# Fitting a two-helix minibinder to a carp immunoglobulin domain

A methionine lies among leucines and aromatic rings on the strands of our target, an immunoglobulin domain-containing protein from the carp Cyprinus carpio carpio. Across it rests the first helix of a 64-residue minibinder.

Here is the target: MKCLNILKIMQLQLHLLIWCRAAETLTDHLTDLGQNVTINCDLDVKEVIWLLLKLLDPPVMILLSSTTSANFYFNKTFKQKYSVQSKHRLFINNVTLDDLGLYYCLTTDFPPKYSDCTRLHITELTEKSKNQHNGRLLSSYLLS

And here is the starting binder: EETEEERRRERRIRRIARRIRAALEVERSLVRFARSNGGSEEEIEELMIRLPKFVSLVFAFEDD

Folding the sequences together gives this model.
């Protein structure tokens, strides 16, 4: 039990170090349900992986985008929701609540570089979330 | 030969994905730890917004 707690404290310290380096990189992308959305990848490289972190569900690895080879979808069903445009931009078809969350693209080199984070959210939930912000976020975690 | 090259590429991609998934599991453990140690809702939300930045450290640890 002590060894597990110490490991988790070290993990938190590592996270804080990363946090300090990237504190100013969040972009909010406001949309409405049913809209099509394009999210930019600010990485000028041959190959990136698109990642979605959801508040209510496990994280999603979407696809690998390549300028020199075929794109790779980590799940075949993602082809119906996602596609790639020029400069690795992620196209999201017919936004639903399941599509909301934090989007990144990452390089596949070691160590990886990552793009600015884009938070995809909707205006109505954002305004209600501000009034219930603390409670609603924690409630979402408890429901998972 | 092209089929084998495609298989090698897919194996590489899935290896990278496995490392990223491991980093995400560490990040989720940090959220659970922060909550159980009395983290405020605001602190937990900010931690969640910044979680993916942790991925590069997991790559560094695995590549020693």
């Amino acid at each position: 039990m002590k060894c597990l707690n110490i490991l988790k404290i070290m993990q938190l310290q590592l996270h804080l170090l990363i946090w300090c380096r990237a504190a100013e990189t969040l972009t909010d992308h406001l949309t409405d349900l049913g809209q099509n959305v394009t999210i930019n990848c600010d990485l000028d490289v041959k190959e990136v992986i698109w990642l979605l972190l959801k508040l209510l569900d496990p994280p999603v690895m979407i696809l690998l985008s390549s300028t020199t080879s075929a794109n790779f979808y980590f799940n075949k069903t993602f082809k119906q929701k996602y596609s790639v445009q020029s400069k690795h931009r992620l196209f999201i078809n017919n936004v639903t609540l399941d599509d909301l969350g934090l989007y990144y693209c990452l390089t596949t080199d070691f160590p990886p570089k990552y793009s600015d984070c884009t938070r995809l959210h909707i205006t109505e939930l954002t305004e209600k979330s501000k009034n219930q912000h603390n409670g609603r976020l924690l409630s979402s975690y408890l429901l998972s | 030969e092209e089929t084998e090259e495609e298989r090698r590429r897919e194996r590489r991609i899935r290896r990278i994905a496995r490392r990223i998934r491991a980093a995400l599991e560490v990040e989720r453990s940090l959220v659970r730890f922060a909550r159980s140690n009395g983290g405020s809702e605001e602190e937990i939300e900010e931690l969640m917004i910044r979680l993916p930045k942790f991925v590069s450290l997991v790559f560094a640890f695995e590549d020693d």

That methionine is the target's Met61. Every structure we discuss is predicted, and every outcome comes from comparing computed interfaces, with nothing measured. We judge each mutant against the template, meaning the best design so far. Replacements are always in the binder.

## Mutant 1

Proline in place of Phe33, glutamine in place of Glu46 and valine in place of Leu51 have a neutral predicted influence on binding. Position 33 lets go of the target's Leu12, and positions 46 and 47 leave its Trp19. The binder shifts and makes new contacts with the target's Leu53, Cys20 and Trp19, which may compensate. We keep the starting template.

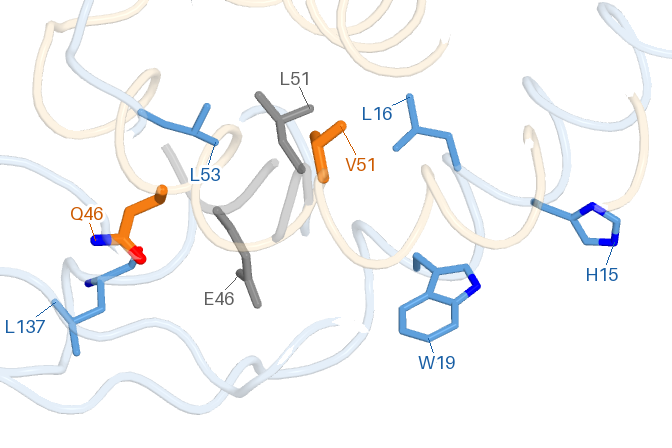
Glutamine in place of Glu46 and valine in place of Leu51, with old side chains gray, new ones orange, and target residues, including Trp19 and Leu53, blue. Each close-up shows one of several predicted models, with close polar atoms joined by dashes; only those that persist from model to model count as bonds in the text.

## Mutant 2

Valine in place of Ala17 is predicted to yield a looser binder. The alanine nestles against the target's Met61 and Phe74. A branched side chain may crowd that spot, though the mutant cannot be placed reliably enough to tell.

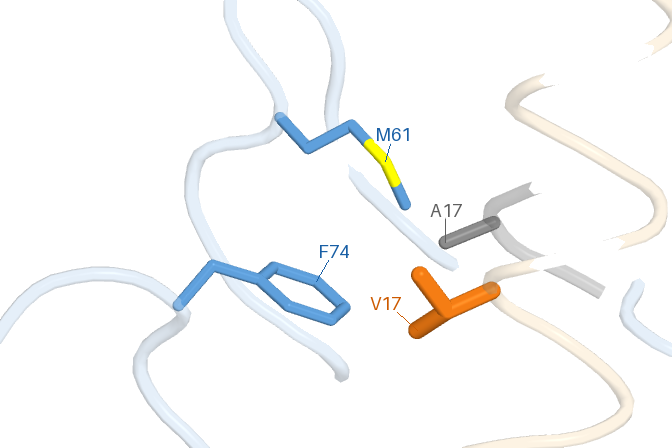
Valine in place of Ala17, beside the target's Met61 and Phe74.

## Mutant 3

With lysine in place of Arg28 and methionine in place of Leu57, we expect the interaction to be disfavored. The arginine rests on the target's Pro59, and the leucine on its Ile18. The mutant's placement is uncertain, and we cannot separate the two effects.

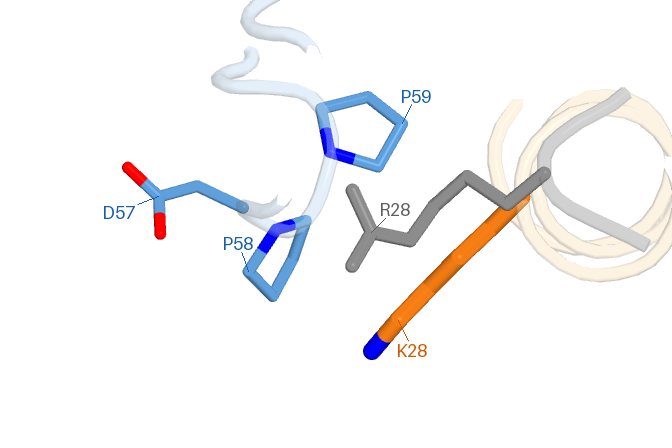
Lysine in place of Arg28, by the target's Asp57, Pro58 and Pro59.

## Mutant 4

Glutamate in place of Arg9 and glycine in place of Glu46 leave computed binding about the same. Position 9 trades a hydrogen bond to the backbone of the target's Ala70 for a like charge near its Glu47. The binder shifts, and positions 46 and 47 lose the target's Trp19. These changes look costly, so the contacts leave the tie unexplained.

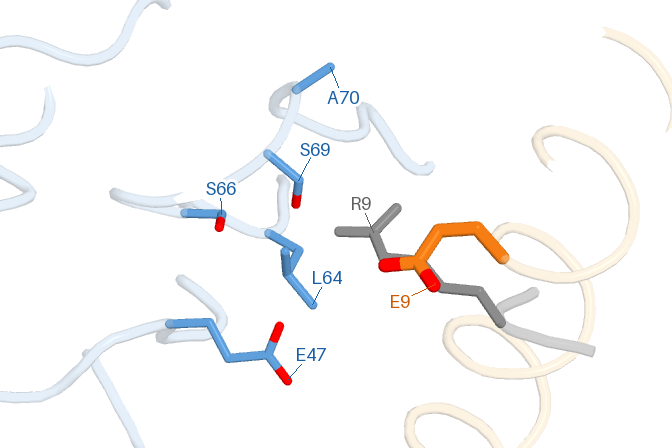
Glutamate in place of Arg9, with the target's Glu47 and Ala70.

## Mutant 5

Aspartate in place of Glu41, leucine in place of Met48 and leucine in place of Phe59 yield a tighter predicted binder. Where Met48 lies against the target's Leu55, the new leucine also reaches its Leu53 and Leu102. Asp41 joins in at that same Leu55, while position 59 keeps the target's Phe110 and Pro112. The binder shifts, bringing its Arg28 onto the target's Pro58.

Leucine among leucines plausibly buries more oily surface, but the credit belongs to the set. This becomes our template.

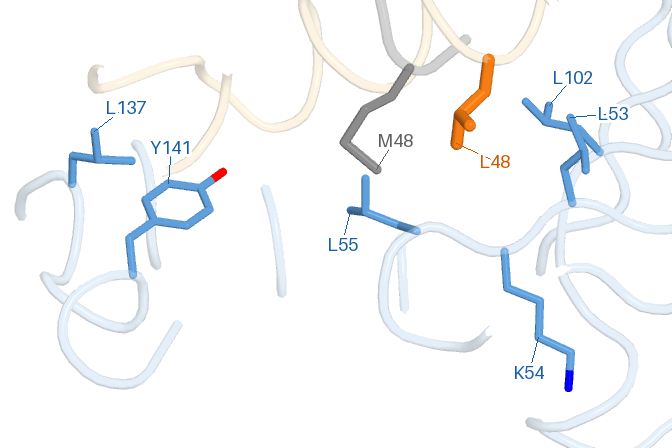
Leucine in place of Met48, among the target's Leu53, Leu55 and Leu102.

## Mutant 6

With tryptophan in place of Arg28 and leucine in place of Ile49, the modelled interaction is strongly favored. Arginine covers the target's Pro58 and Pro59, and tryptophan extends that cover along the loop to Leu56 and Asp57. A broad aromatic face generally suits proline rings.

Position 49 keeps the target's Leu102, exchanges its Glu24 for Leu26 and Cys117, and makes a backbone hydrogen bond to its Tyr104. Either replacement could drive the gain, and we carry both forward.

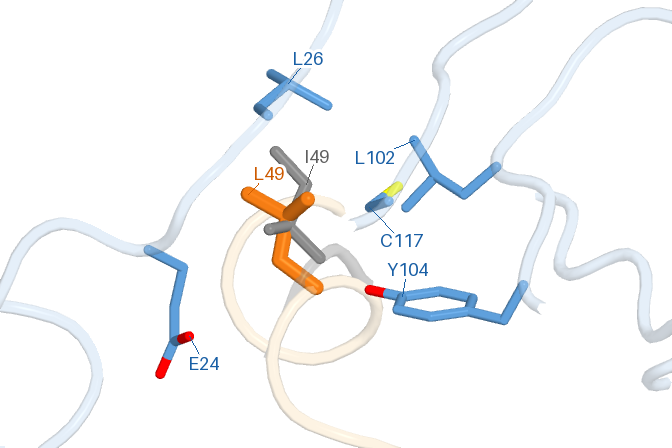
Leucine in place of Ile49, with the target's Leu26, Leu102, Tyr104 and Cys117.

## Mutant 7

Asparagine in place of Glu10, tyrosine in place of Arg12 and isoleucine in place of Arg50 strongly disfavor predicted binding. The binder shifts, and position 10 nearly leaves the target's Phe72. Position 12 swaps a salt bridge with the target's Glu47 for hydrogen bonds to that residue and Thr108. Position 50 loses its hydrogen bond to the target's Trp19 backbone and settles on its Leu16, Leu17 and Cys20. The lost charge pairing may be part of the cost.

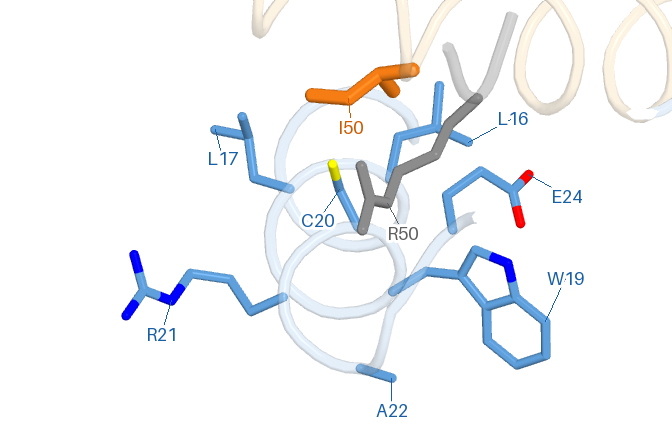
Isoleucine in place of Arg50, near the target's Leu16, Leu17, Trp19 and Cys20.

## Mutant 8

Isoleucine in place of Leu51 is predicted to yield a tighter binder. Both isomers touch the target's Leu53, so the benefit may come from the way the whole binder resettles. Its Ile20 gains the target's Leu106, its Leu48 the target's Leu102, and its Ser56 the target's Tyr114. Hydrogen bonds to the target's Tyr104 and Pro112 disappear, as does a contact with its Phe110. We adopt this as the template.

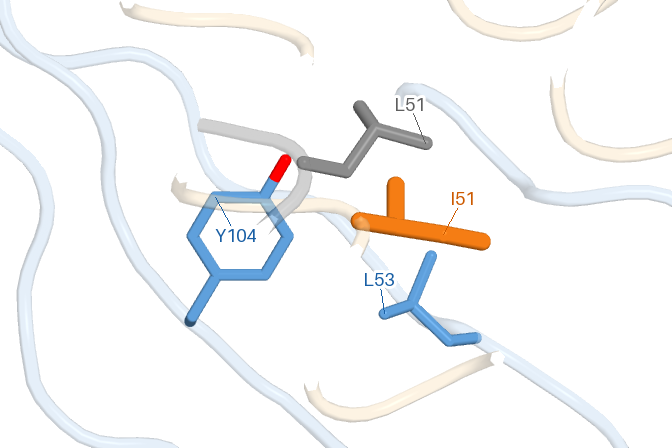
Isoleucine in place of Leu51, beside the target's Leu53 and Tyr104.

## Mutant 9

With glutamate in place of Arg50, the computed interaction is disfavored. Arginine only grazes the target's Leu16, Cys20 and Arg21, whereas glutamate sits against that Leu16. The charge reversal may matter, but these contacts offer no clear reason.

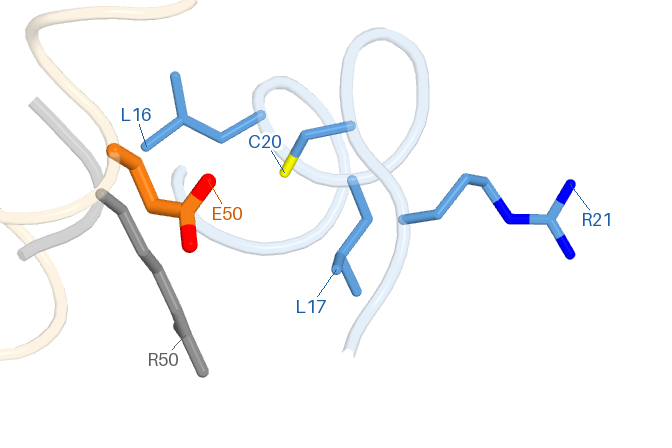
Glutamate in place of Arg50, with the target's Leu16, Cys20 and Arg21.

## Mutant 10

Glycine in place of Ala17, glutamate in place of Arg50 and aspartate in place of Leu57 are expected to disfavor binding. The binder shifts, and without its methyl group position 17 hardly reaches the target's Met61 and Phe74. Position 57 has no lasting contact either way. Since the glutamate is unfavorable alone, we cannot pin the loss on glycine.

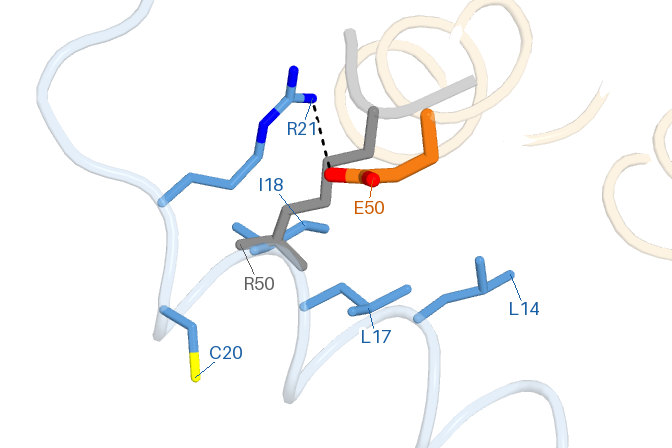
Glutamate in place of Arg50, near the target's Leu17, Cys20 and Arg21.

## Mutant 11

Glutamine in place of Arg9, isoleucine in place of Arg21 and leucine in place of Pro52 yield a far looser predicted binder. In the template, Arg9 holds the target's Ser69 and Ala70, Arg21 leans on its Met61, and Pro52 fits among its Leu53, Tyr104 and Tyr114. Several footholds change at once, and no dependable arrangement emerges to show which matters most.

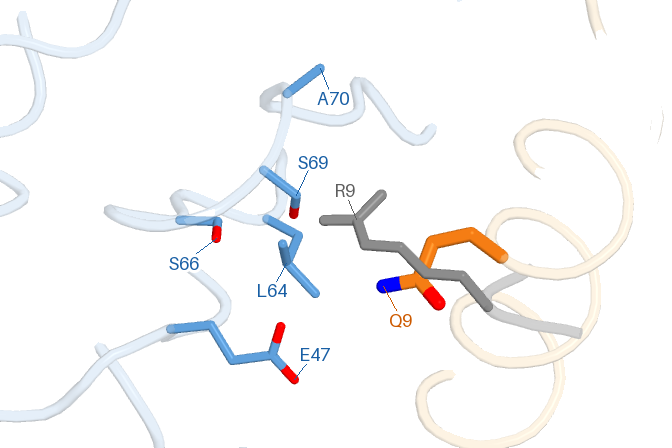
Glutamine in place of Arg9, by the target's Ser69 and Ala70.

## Mutant 12

With glutamine in place of Arg7, the predicted interaction is essentially unaffected. Neither side chain makes lasting contact with the target, which probably explains the indifference. The template keeps its arginine.

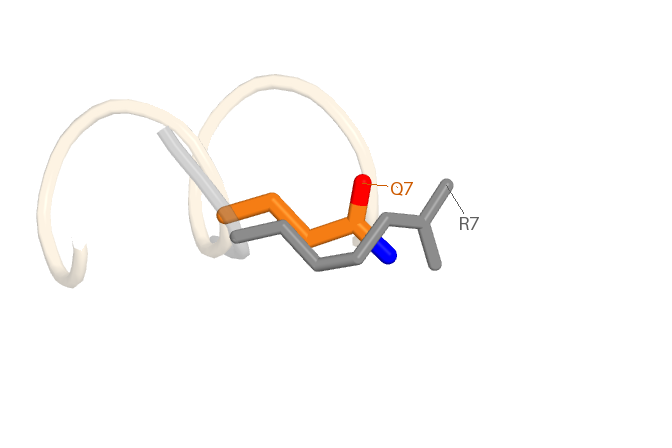
Glutamine in place of Arg7, with no target residue near enough to draw.

## Mutant 13

Valine in place of Ile20, isoleucine in place of Phe54 and threonine in place of Leu57 have a neutral influence on modelled binding. The shorter valine keeps the target's Met61 but loses its Leu106. Position 54 moves from the target's Leu16 to its Gln11, Leu14, His15 and Ile18, and the threonine also meets that Leu14. Gains here may offset losses on the strands, and the template stands.

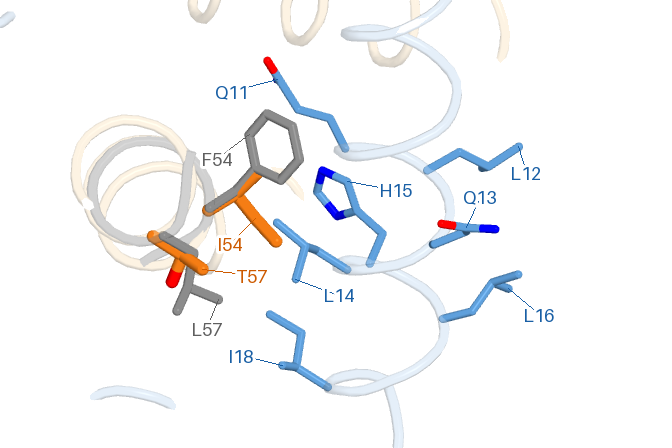
Isoleucine in place of Phe54 and threonine in place of Leu57, with the target's Gln11, Leu14, His15 and Ile18.

## Mutant 14

Glutamine in place of Leu30, phenylalanine in place of Arg35 and histidine in place of Leu48 are predicted to yield a much looser binder. Positions 30 and 35 make little or no contact in the template, but Leu48 lies among the target's Leu53, Lys54, Leu55 and Leu102. A polar ring there is our natural suspect, although it is not tested alone and the mutant has no reliable placement.

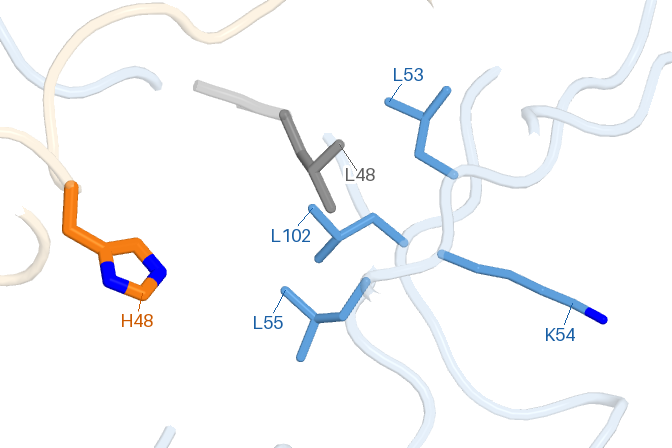
Histidine in place of Leu48, laid onto the template's pose among the target's Leu53, Lys54, Leu55 and Leu102.

## Mutant 15

With methionine in place of Leu30, we expect the interaction to be about the same. Unlike leucine, methionine reaches the target's Leu16, and the binder's Arg50 settles against the target's Arg21. Added contact, then, need not bring an advantage, and we keep the template.

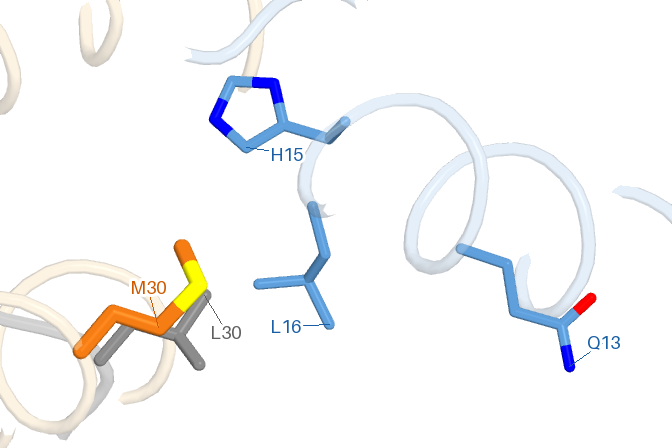
Methionine in place of Leu30, near the target's Gln13, His15 and Leu16.

## Mutant 16

Asparagine in place of Arg9, tyrosine in place of Leu49 and methionine in place of Leu57 strongly disfavor computed binding. Position 9 loses its hydrogen bond to the target's Ala70, and position 57 stays out of contact. Tyrosine keeps the target's Leu102 but leaves its Cys117 for Glu24 and Leu26. Next door, the binder's Leu48 loses the target's Lys54 and Leu102, so the bulky ring may be disturbing its neighbor.

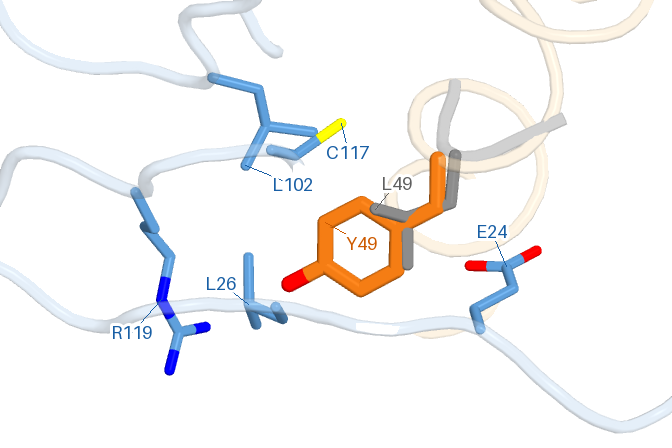
Tyrosine in place of Leu49, with the target's Glu24, Leu26, Leu102 and Cys117.

## Mutant 17

Glutamate in place of Arg50 and glutamate in place of Lys53 yield a looser modelled binder. Position 53 loses the target's Cys20 but stays on its Tyr114, adding a hydrogen bond there. Position 50 still only brushes the target, yet that replacement is unfavorable alone and could account for the result.

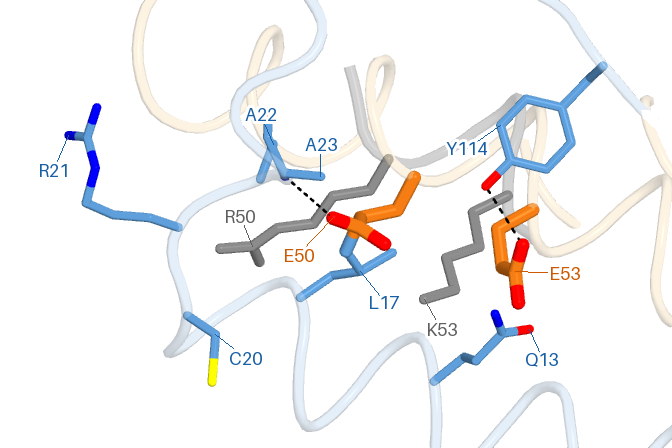
Glutamate in place of both Arg50 and Lys53, near the target's Cys20, Arg21 and Tyr114.

## Mutant 18

With leucine in place of Ala17, the predicted interaction is disfavored. Leucine still touches the target's Met61 and Phe74, but the binder's Glu10 and Ile13 lose the target's Phe72, and Ile13 loses its Phe74 contact too. Recall that valine also fares worse here. We can infer that extra bulk keeps the helix from lying close.

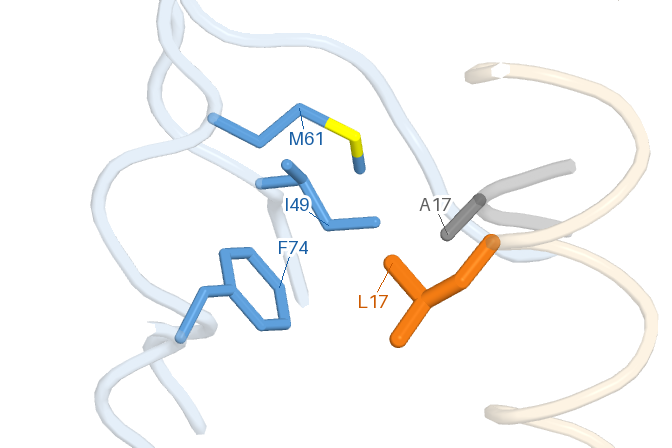
Leucine in place of Ala17, beside the target's Ile49, Met61 and Phe74.

## Mutant 19

Phenylalanine in place of Ile13, tyrosine in place of Glu45 and leucine in place of Val58 strongly disfavor predicted binding. Position 13 loses the target's Phe74. Position 45 gives up its salt bridge with the target's Arg119, merely resting against that residue and Leu102, while position 58 picks up the target's Gln11. The binder's Leu48 also slips off the target's Leu53 and Lys54. Both charge pairing and fit may suffer.

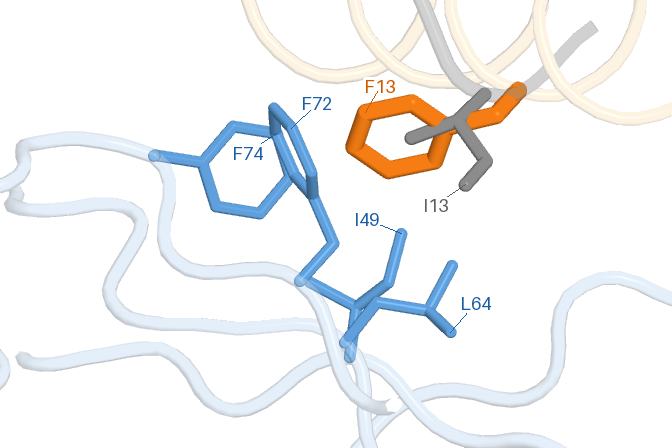
Phenylalanine in place of Ile13, with the target's Leu64, Phe72 and Phe74.

## What this target wants

Our best design is mutant 8, predicted to bind far better than the start, with a confidently modelled interface. It carries tryptophan at 28, aspartate at 41, leucines at 48, 49 and 59, and isoleucine at 51.

Here is its sequence: EETEEERRRERRIRRIARRIRAALEVEWSLVRFARSNGGSDEEIEELLLRIPKFVSLVLAFEDD

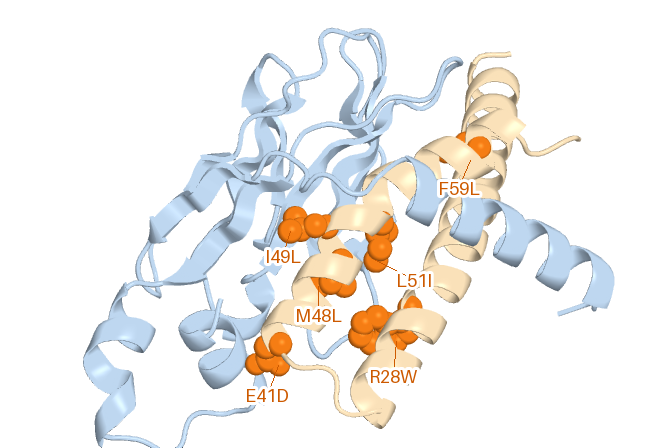
The final complex, with the target pale blue, the binder pale orange and side chains that differ from the start as orange spheres.

Along the first helix, the predictions favor closely fitted hydrophobic side chains. The binder's Ile13 meets the target's Leu64, Phe72 and Phe74, a small Ala17 and a larger Ile20 cover the target's Met61, and a broad Trp28 lies along the target's loop from Leu56 to Pro59.

Along the second helix, they favor aliphatic residues at 48, 49 and 51 against the patch formed by the target's Leu53, Leu55, Leu102 and Cys117, with the binder's Pro52 beside the target's Tyr104 and Tyr114. The favored design also keeps complementary charges, Arg12 facing the target's Glu47 and Glu45 facing its Arg119.

Single replacements give the clearest guidance: the predictions prefer isoleucine to leucine at 51, and argue against valine or leucine at 17 and glutamate at 50. Grouped replacements suggest, less certainly, avoiding aromatic rings at 13 and 49, histidine at 48, and the loss of Pro52 or either salt bridge.